# Changing a minibinder at its interface with a bacterial immunity protein

The starting design was an 81-residue minibinder modelled against a contact-dependent growth inhibition system immunity protein from Flavobacteriaceae, or possibly one domain of it.

Target: MKMKTHLTLEQLESEYWGEPQFHSNVVVTCHKLRRKALRDFKVEDLRTLIGQGFSLKYMIPLAIEKLNENILVEATFYEGDLLMSVIDETCKEYWLENIKEWKKLKTFIKVKKEFFSDRMFSEIEGKIKFIES

Starting binder: MKKAEDLTEAEVKALSDEELKEYARRSPDPDVYDPDLAGPIYFGLLVDKDGRVRPIEVSKRGLRRLKREYPFARAVEIPIR

Co-folded model of the target and the binder:
């Protein structure tokens, strides 16, 4: 009940983008996702909008639910790409405004450390450092 | 306006940013060059090793790799909204 997932982002935000002017896959997809009910969002949809820094108030909580099920979930490109987008610089302002939830995510990542290769964990630490800088 | 696939390498190199944006408006399903499509998005025309021109989309991070692999590729930032 706290999030009305039968609604679309354009309804929740009262912001209507209209039709895309470009055929780029990212542009077309982002416009389509404005009119998609939140309950129907797939993991790849979350990664797409999070990667652009759009609607993070709604996208991050949904992404966290997916990460709780599988921290290495593959959204579009590779295992863990959802997590990598959630801790990317596009989310810095969101996390600075949501410090309590940020600390929970960092703790969760550390608890799950064994699931990451050394290379991936090093990248994760670098992204965390950037967000906190 | 020529279809992107009919352009020569020299013609791609000579395109203005506005001409390139017009290709972005008209080119369906550009290929994803870089798997991390985060942040600003660029539409580009890639000239492959066979001299064929292909429309692509790439992130700002991917632009450096694109230019290294395909020095004659052209790209312009496009608005998402």

The binder's second helix lay against target F22, and its E57 hydrogen-bonded to target S24 and N25. A binder loop containing L37, A38 and G39 ran past target G51 and Q52. At the binder's tail, I80 sat among target V26, V27, C30, Q52 and F54, while R81 formed a salt bridge with target E15.

All structures and effects on binding were computed, not measured. Each set of changes was made to the binder in the best design so far and judged against that design.

## Design 1: K21L + D29V + P35D

K21L + D29V + P35D was computed to be favorable, and all three changes were kept. In helix 2, lysine had only grazed target F22, whereas leucine packed against it, a plausible gain beside an aromatic ring. In the loops, V29 stayed at the fringe of target H23 and N25, and D35 rested on target F77 as proline had. Binder R61 lost its salt bridge to target D88 but also its nearness to the like-charged target K127. No single change could be credited.

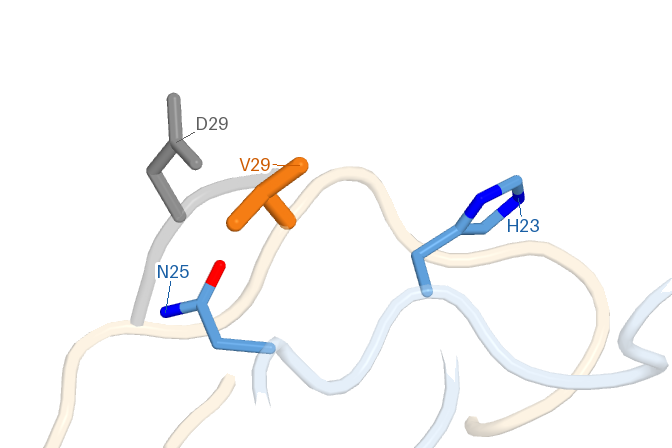
D29V near target H23 and N25, with the old side chain gray, the new one orange and target residues blue. Only one of the repeated predictions is pictured each time, with dashes for its possible hydrogen bonds; some don't hold up in repeat predictions, and the text doesn't count them.

## Design 2: G44V + P55A

G44V + P55A left the ranking about level and was not adopted. These positions, in strands 1 and 2, had no steady contact with the target before or after. Binder E57 lost a hydrogen bond to the backbone of target N25, at no evident cost.

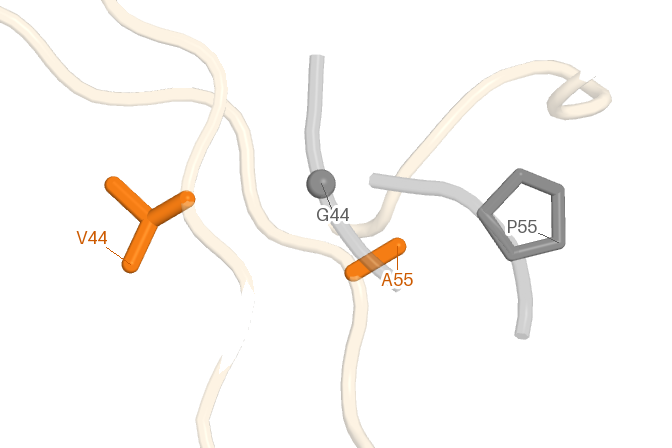
G44V and P55A, with no target residue close enough to draw.

## Design 3: L21I + R25L + P30M

The predicted effect of L21I + R25L + P30M was negative, so design 1 remained the best so far. I21 still packed on target F22, but L25 lost the arginine's contact with that ring, and binder A24 also came away. Proline 30 had rested on target H23 and S24; the more flexible methionine found no steady partner. Despite new contacts elsewhere, a looser fit along this target loop probably contributed.

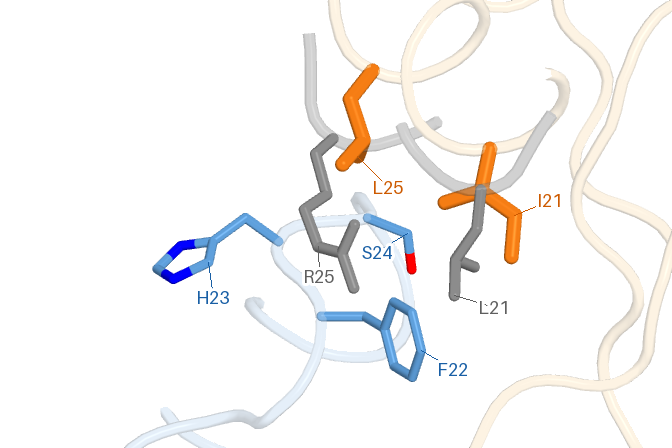
R25L and L21I beside target F22, H23 and S24, with the old binder superposed on the new pose.

## Design 4: R25I

R25I alone ranked far lower and was dropped. Isoleucine packed on target F22 as arginine had, and the only contact lost was between binder I80 and target Q52. The contacts did not explain so large a fall, although they showed that a hydrophobic side chain touching F22 was not enough at this helix position.

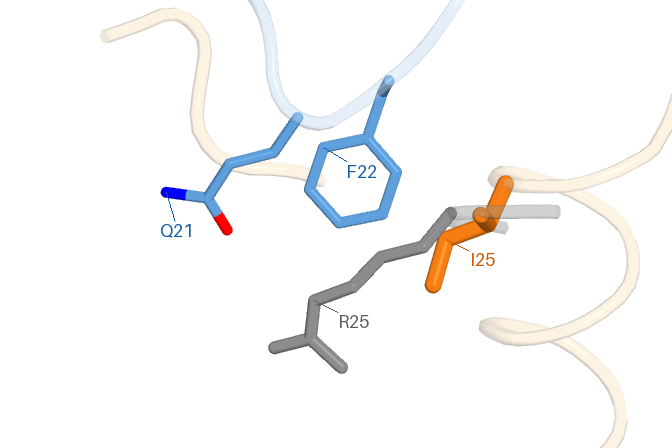
R25I beside target Q21 and F22.

## Design 5: D35V + R81L

D35V + R81L was inferior by the score and was set aside. Valine kept the loop's contact with target F77. At the tail, leucine still packed on target W17 and made a backbone hydrogen bond to target Q21, but it lost the contact with target F54 and the salt bridge to target E15. Removing that charge pair was a likely cause, though it was not tested alone.

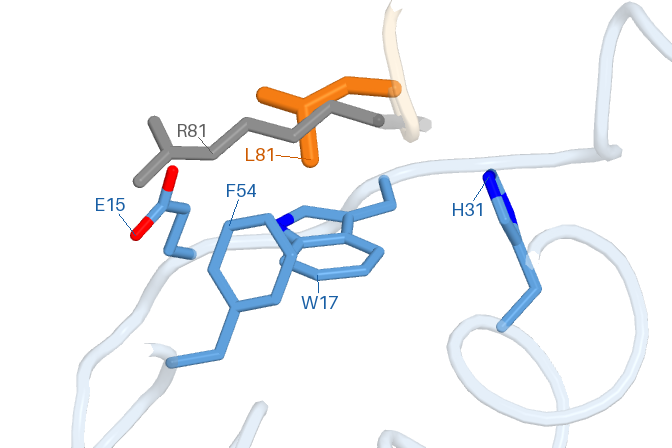
R81L among target E15, W17, H31 and F54.

## Design 6: V29D + I41P + L63V

V29D + I41P + L63V was computed to be unfavorable and was discarded. The restored D29 made no steady target contact, nor did either residue at position 63 in helix 3. P41 still touched target V26, but proline lacks a backbone NH and may have distorted strand 1. Nearby, binder L37 left target V26, and binder D36 lost its salt bridge to target R47.

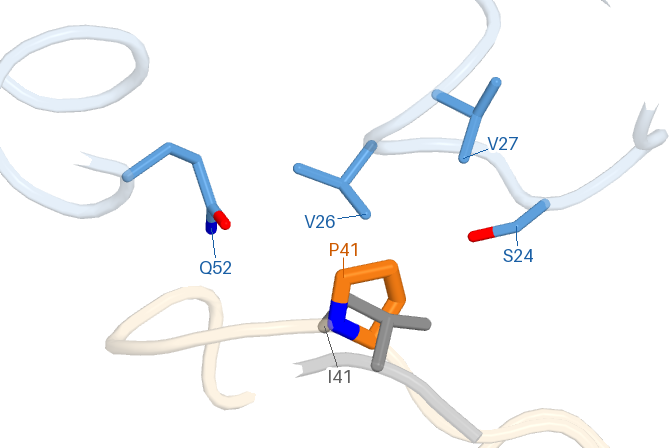
I41P near target S24, V26, V27 and Q52.

## Design 7: L20I

L20I had essentially no predicted effect and was not kept. Although it lay next to L21 in helix 2, position 20 made no steady target contact with either side chain.

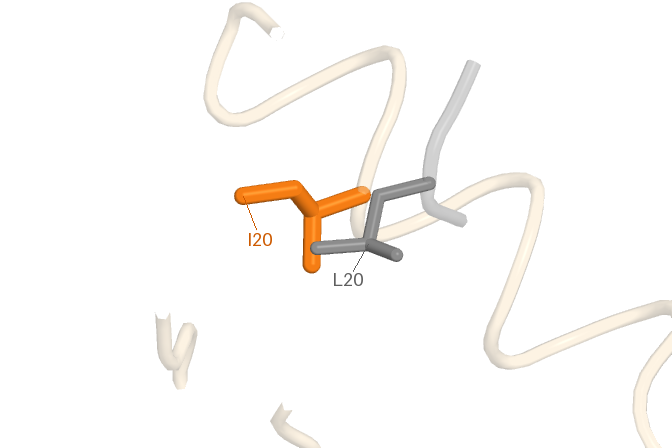
L20I, with no target residue within drawing range.

## Design 8: L21F + P28G

L21F + P28G ranked lower, leaving design 1 in place. Phenylalanine packed on target F22, but binder A24 and R25 no longer did. Glycine lost the proline's faint contact with target H23, and binder P30 left target S24. The larger ring may have displaced its neighbors, or glycine may have slackened the loop; the paired changes could not distinguish these possibilities.

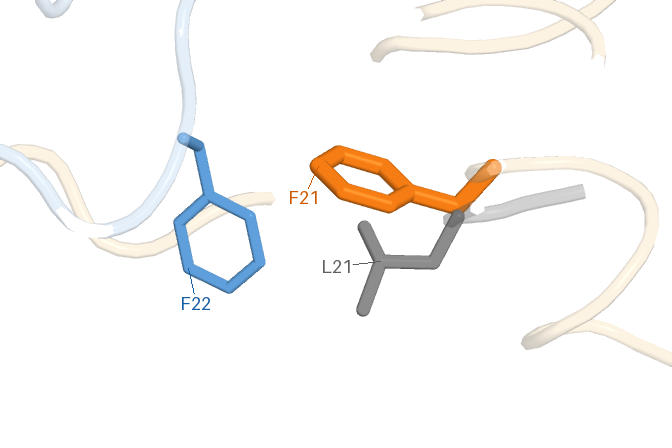
L21F against target F22, with the old binder superposed on the new pose.

## Design 9: R25H + E57Q

For R25H + E57Q the predicted effect was negative, and neither change was retained. Histidine kept the packing on target F22 and added hydrogen bonds with target Q21 and H23. In strand 2, glutamine bonded to the backbone of target N25 and V26 but lost the glutamate's hydrogen bond to target S24, perhaps because a neutral amide is a weaker acceptor. Binder L37 also left target V26. New hydrogen bonds thus did not guarantee a better rank.

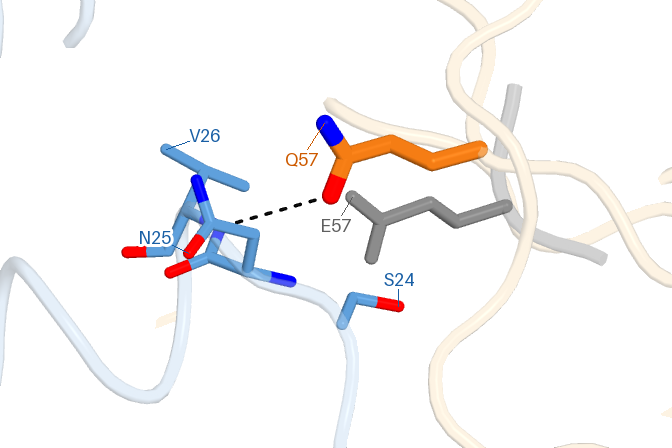
E57Q beside target S24, N25 and V26.

## Design 10: P55A + I80V

P55A + I80V was superior by the score and became the best design so far. The smaller valine kept the tail's packing on target V27, C30 and F54 and its backbone hydrogen bond to target H31, while trading target Q52 for V26. Binder R81 regained packing on target E15. Position 55 still made no steady target contact, so a better-seated tail seemed the likelier explanation, although I80V was never tested alone.

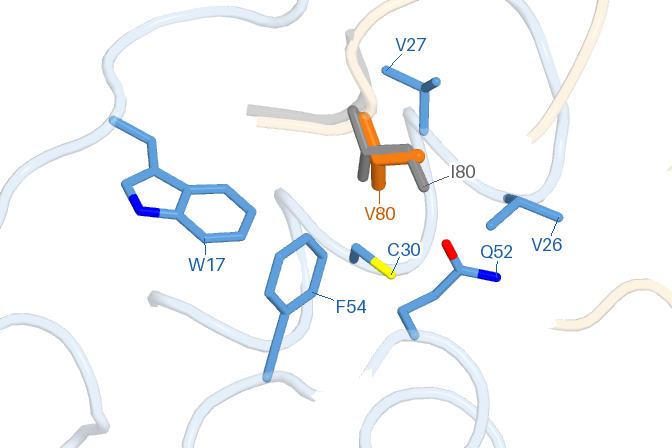
I80V among target W17, V26, V27, C30, Q52 and F54.

## Design 11: I41S + V80M + R81F

I41S + V80M + R81F was computed to be strongly unfavorable and was rejected. Serine scarcely reached target V26, on which isoleucine had packed. Methionine exchanged V26 for target W17, and binder L37 also withdrew from V26. Phenylalanine kept the contact with W17 but could not form the salt bridge to target E15. Uncovering a hydrophobic residue while removing a charge pair plausibly accounted for the fall.

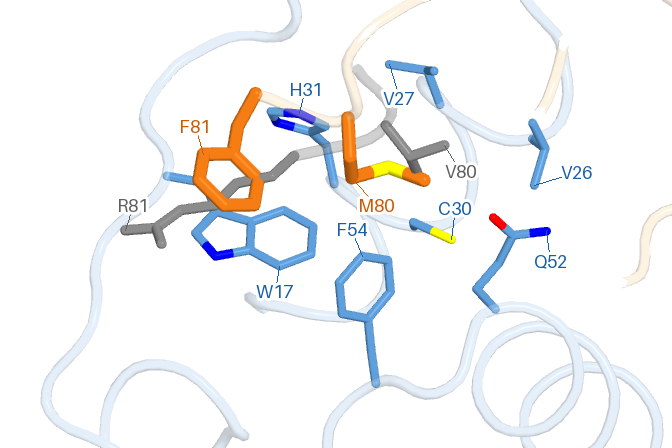
V80M and R81F among target W17, V26, V27, C30, H31, Q52 and F54.

## Design 12: L21I + A24T + R81E

L21I + A24T + R81E ranked far below design 10 and was not carried forward. Both helix positions went from packing on target F22 to merely brushing it; their new side chains branch close to the backbone, which tends to suit helices poorly. At the tail, E81 put a negative charge beside target E15, replacing attraction with likely repulsion. Either disturbance could have contributed.

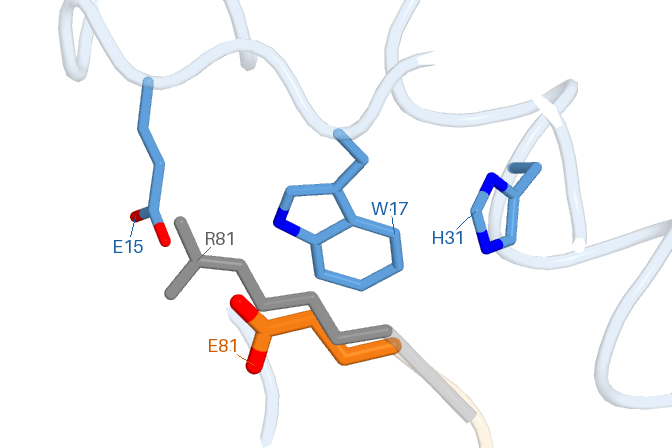
R81E near target E15, W17 and H31.

## Design 13: P79M

P79M was about neutral by the score, so proline stayed. It had packed on target F22, whereas methionine only skimmed target Q21, F22 and V27. This tail contact with F22 therefore appeared dispensable.

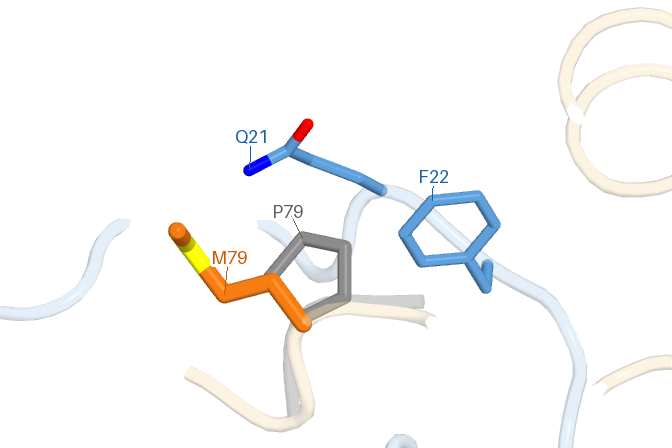
P79M beside target Q21 and F22.

## Design 14: V29L

V29L ranked about the same as design 10 and was not adopted. Valine had lightly touched target H23 and N25, while the longer leucine packed on target S24 and N25. These polar residues probably offered little reward for added hydrophobic contact.

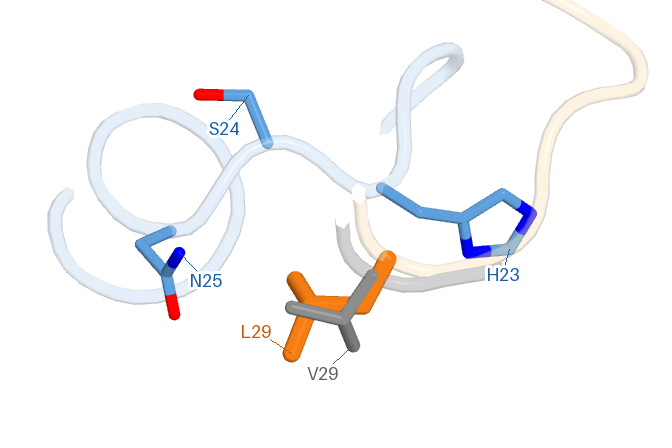
V29L near target H23, S24 and N25.

## Design 15: V29I

The computed effect of V29I was negligible, and valine was retained. Isoleucine turned a light touch on target H23 into packing. As with leucine, closer contact from this loop position brought no clear benefit.

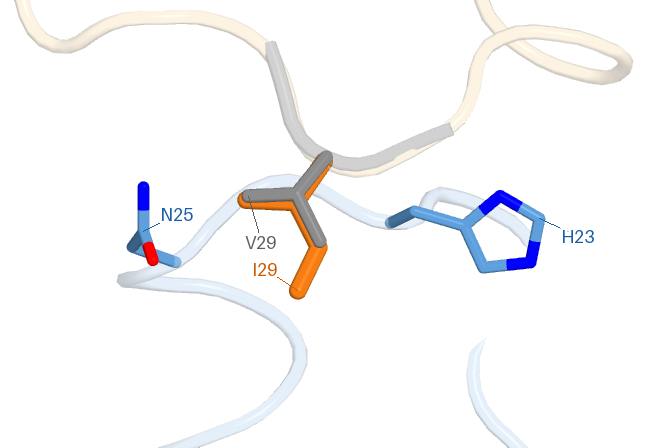
V29I near target H23 and N25.

## Design 16: A38L

The predicted effect of A38L was positive, and the change was kept. Alanine had packed on target G51; leucine instead reached target R47, S85 and D88. These residues are polar, but their carbon atoms can support a nonpolar side chain. The surrounding binder loop also gained contacts: D36 and L37 made backbone hydrogen bonds to target R47 and Q52, respectively, and L37 packed on target F77. This lone change probably both filled space and steadied the loop.

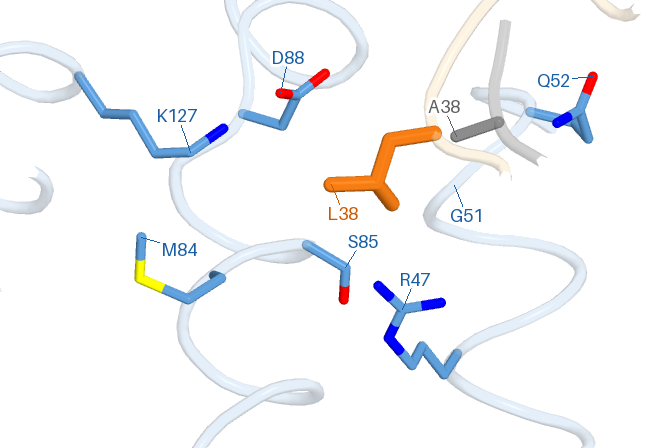
A38L among target R47, G51, Q52, M84, S85, D88 and K127.

## The resulting binder

Design 16 was the best overall, carrying K21L + D29V + P35D + A38L + P55A + I80V. It ranked far above the start, and its interface was predicted with confidence.

Final binder: MKKAEDLTEAEVKALSDEELLEYARRSPVPDVYDDDLLGPIYFGLLVDKDGRVRAIEVSKRGLRRLKREYPFARAVEIPVR

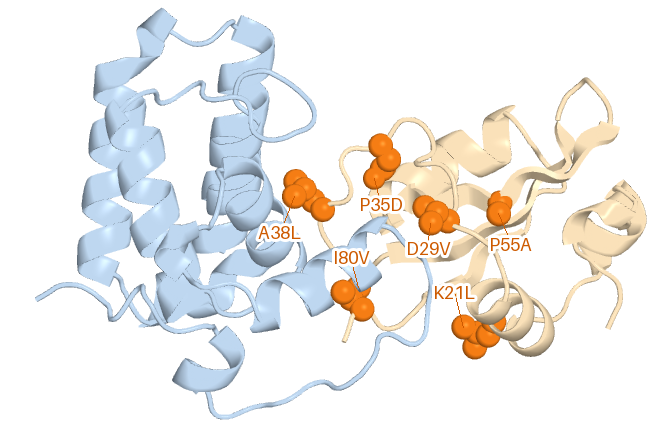
The final complex, with the target pale blue, the binder pale orange and side chains that differ from the start as orange spheres.

## What the predictions favored

Around target F22, the predictions favored binder L21, A24 and R25. Every design that replaced R25 ranked lower, as did those with isoleucine or phenylalanine at 21, though the latter always carried other changes. Along target H23 to N25, they favored keeping binder P30 and the hydrogen-bonding E57.

The hydrophobic patch around target V26 was best served by binder L37, I41 and a compact valine at 80. Leucine was preferred to alanine at binder position 38, beside D36 and its salt bridge to target R47. At the tail, the predictions favored positively charged R81 opposite target E15, since each design lacking it ranked lower.

They gave reason to avoid an acidic or hydrophobic residue at binder position 81, serine or proline at 41, and combinations that pulled helix 2 away from target F22. Extra hydrophobic bulk at binder positions 29 and 79 offered no clear predicted gain.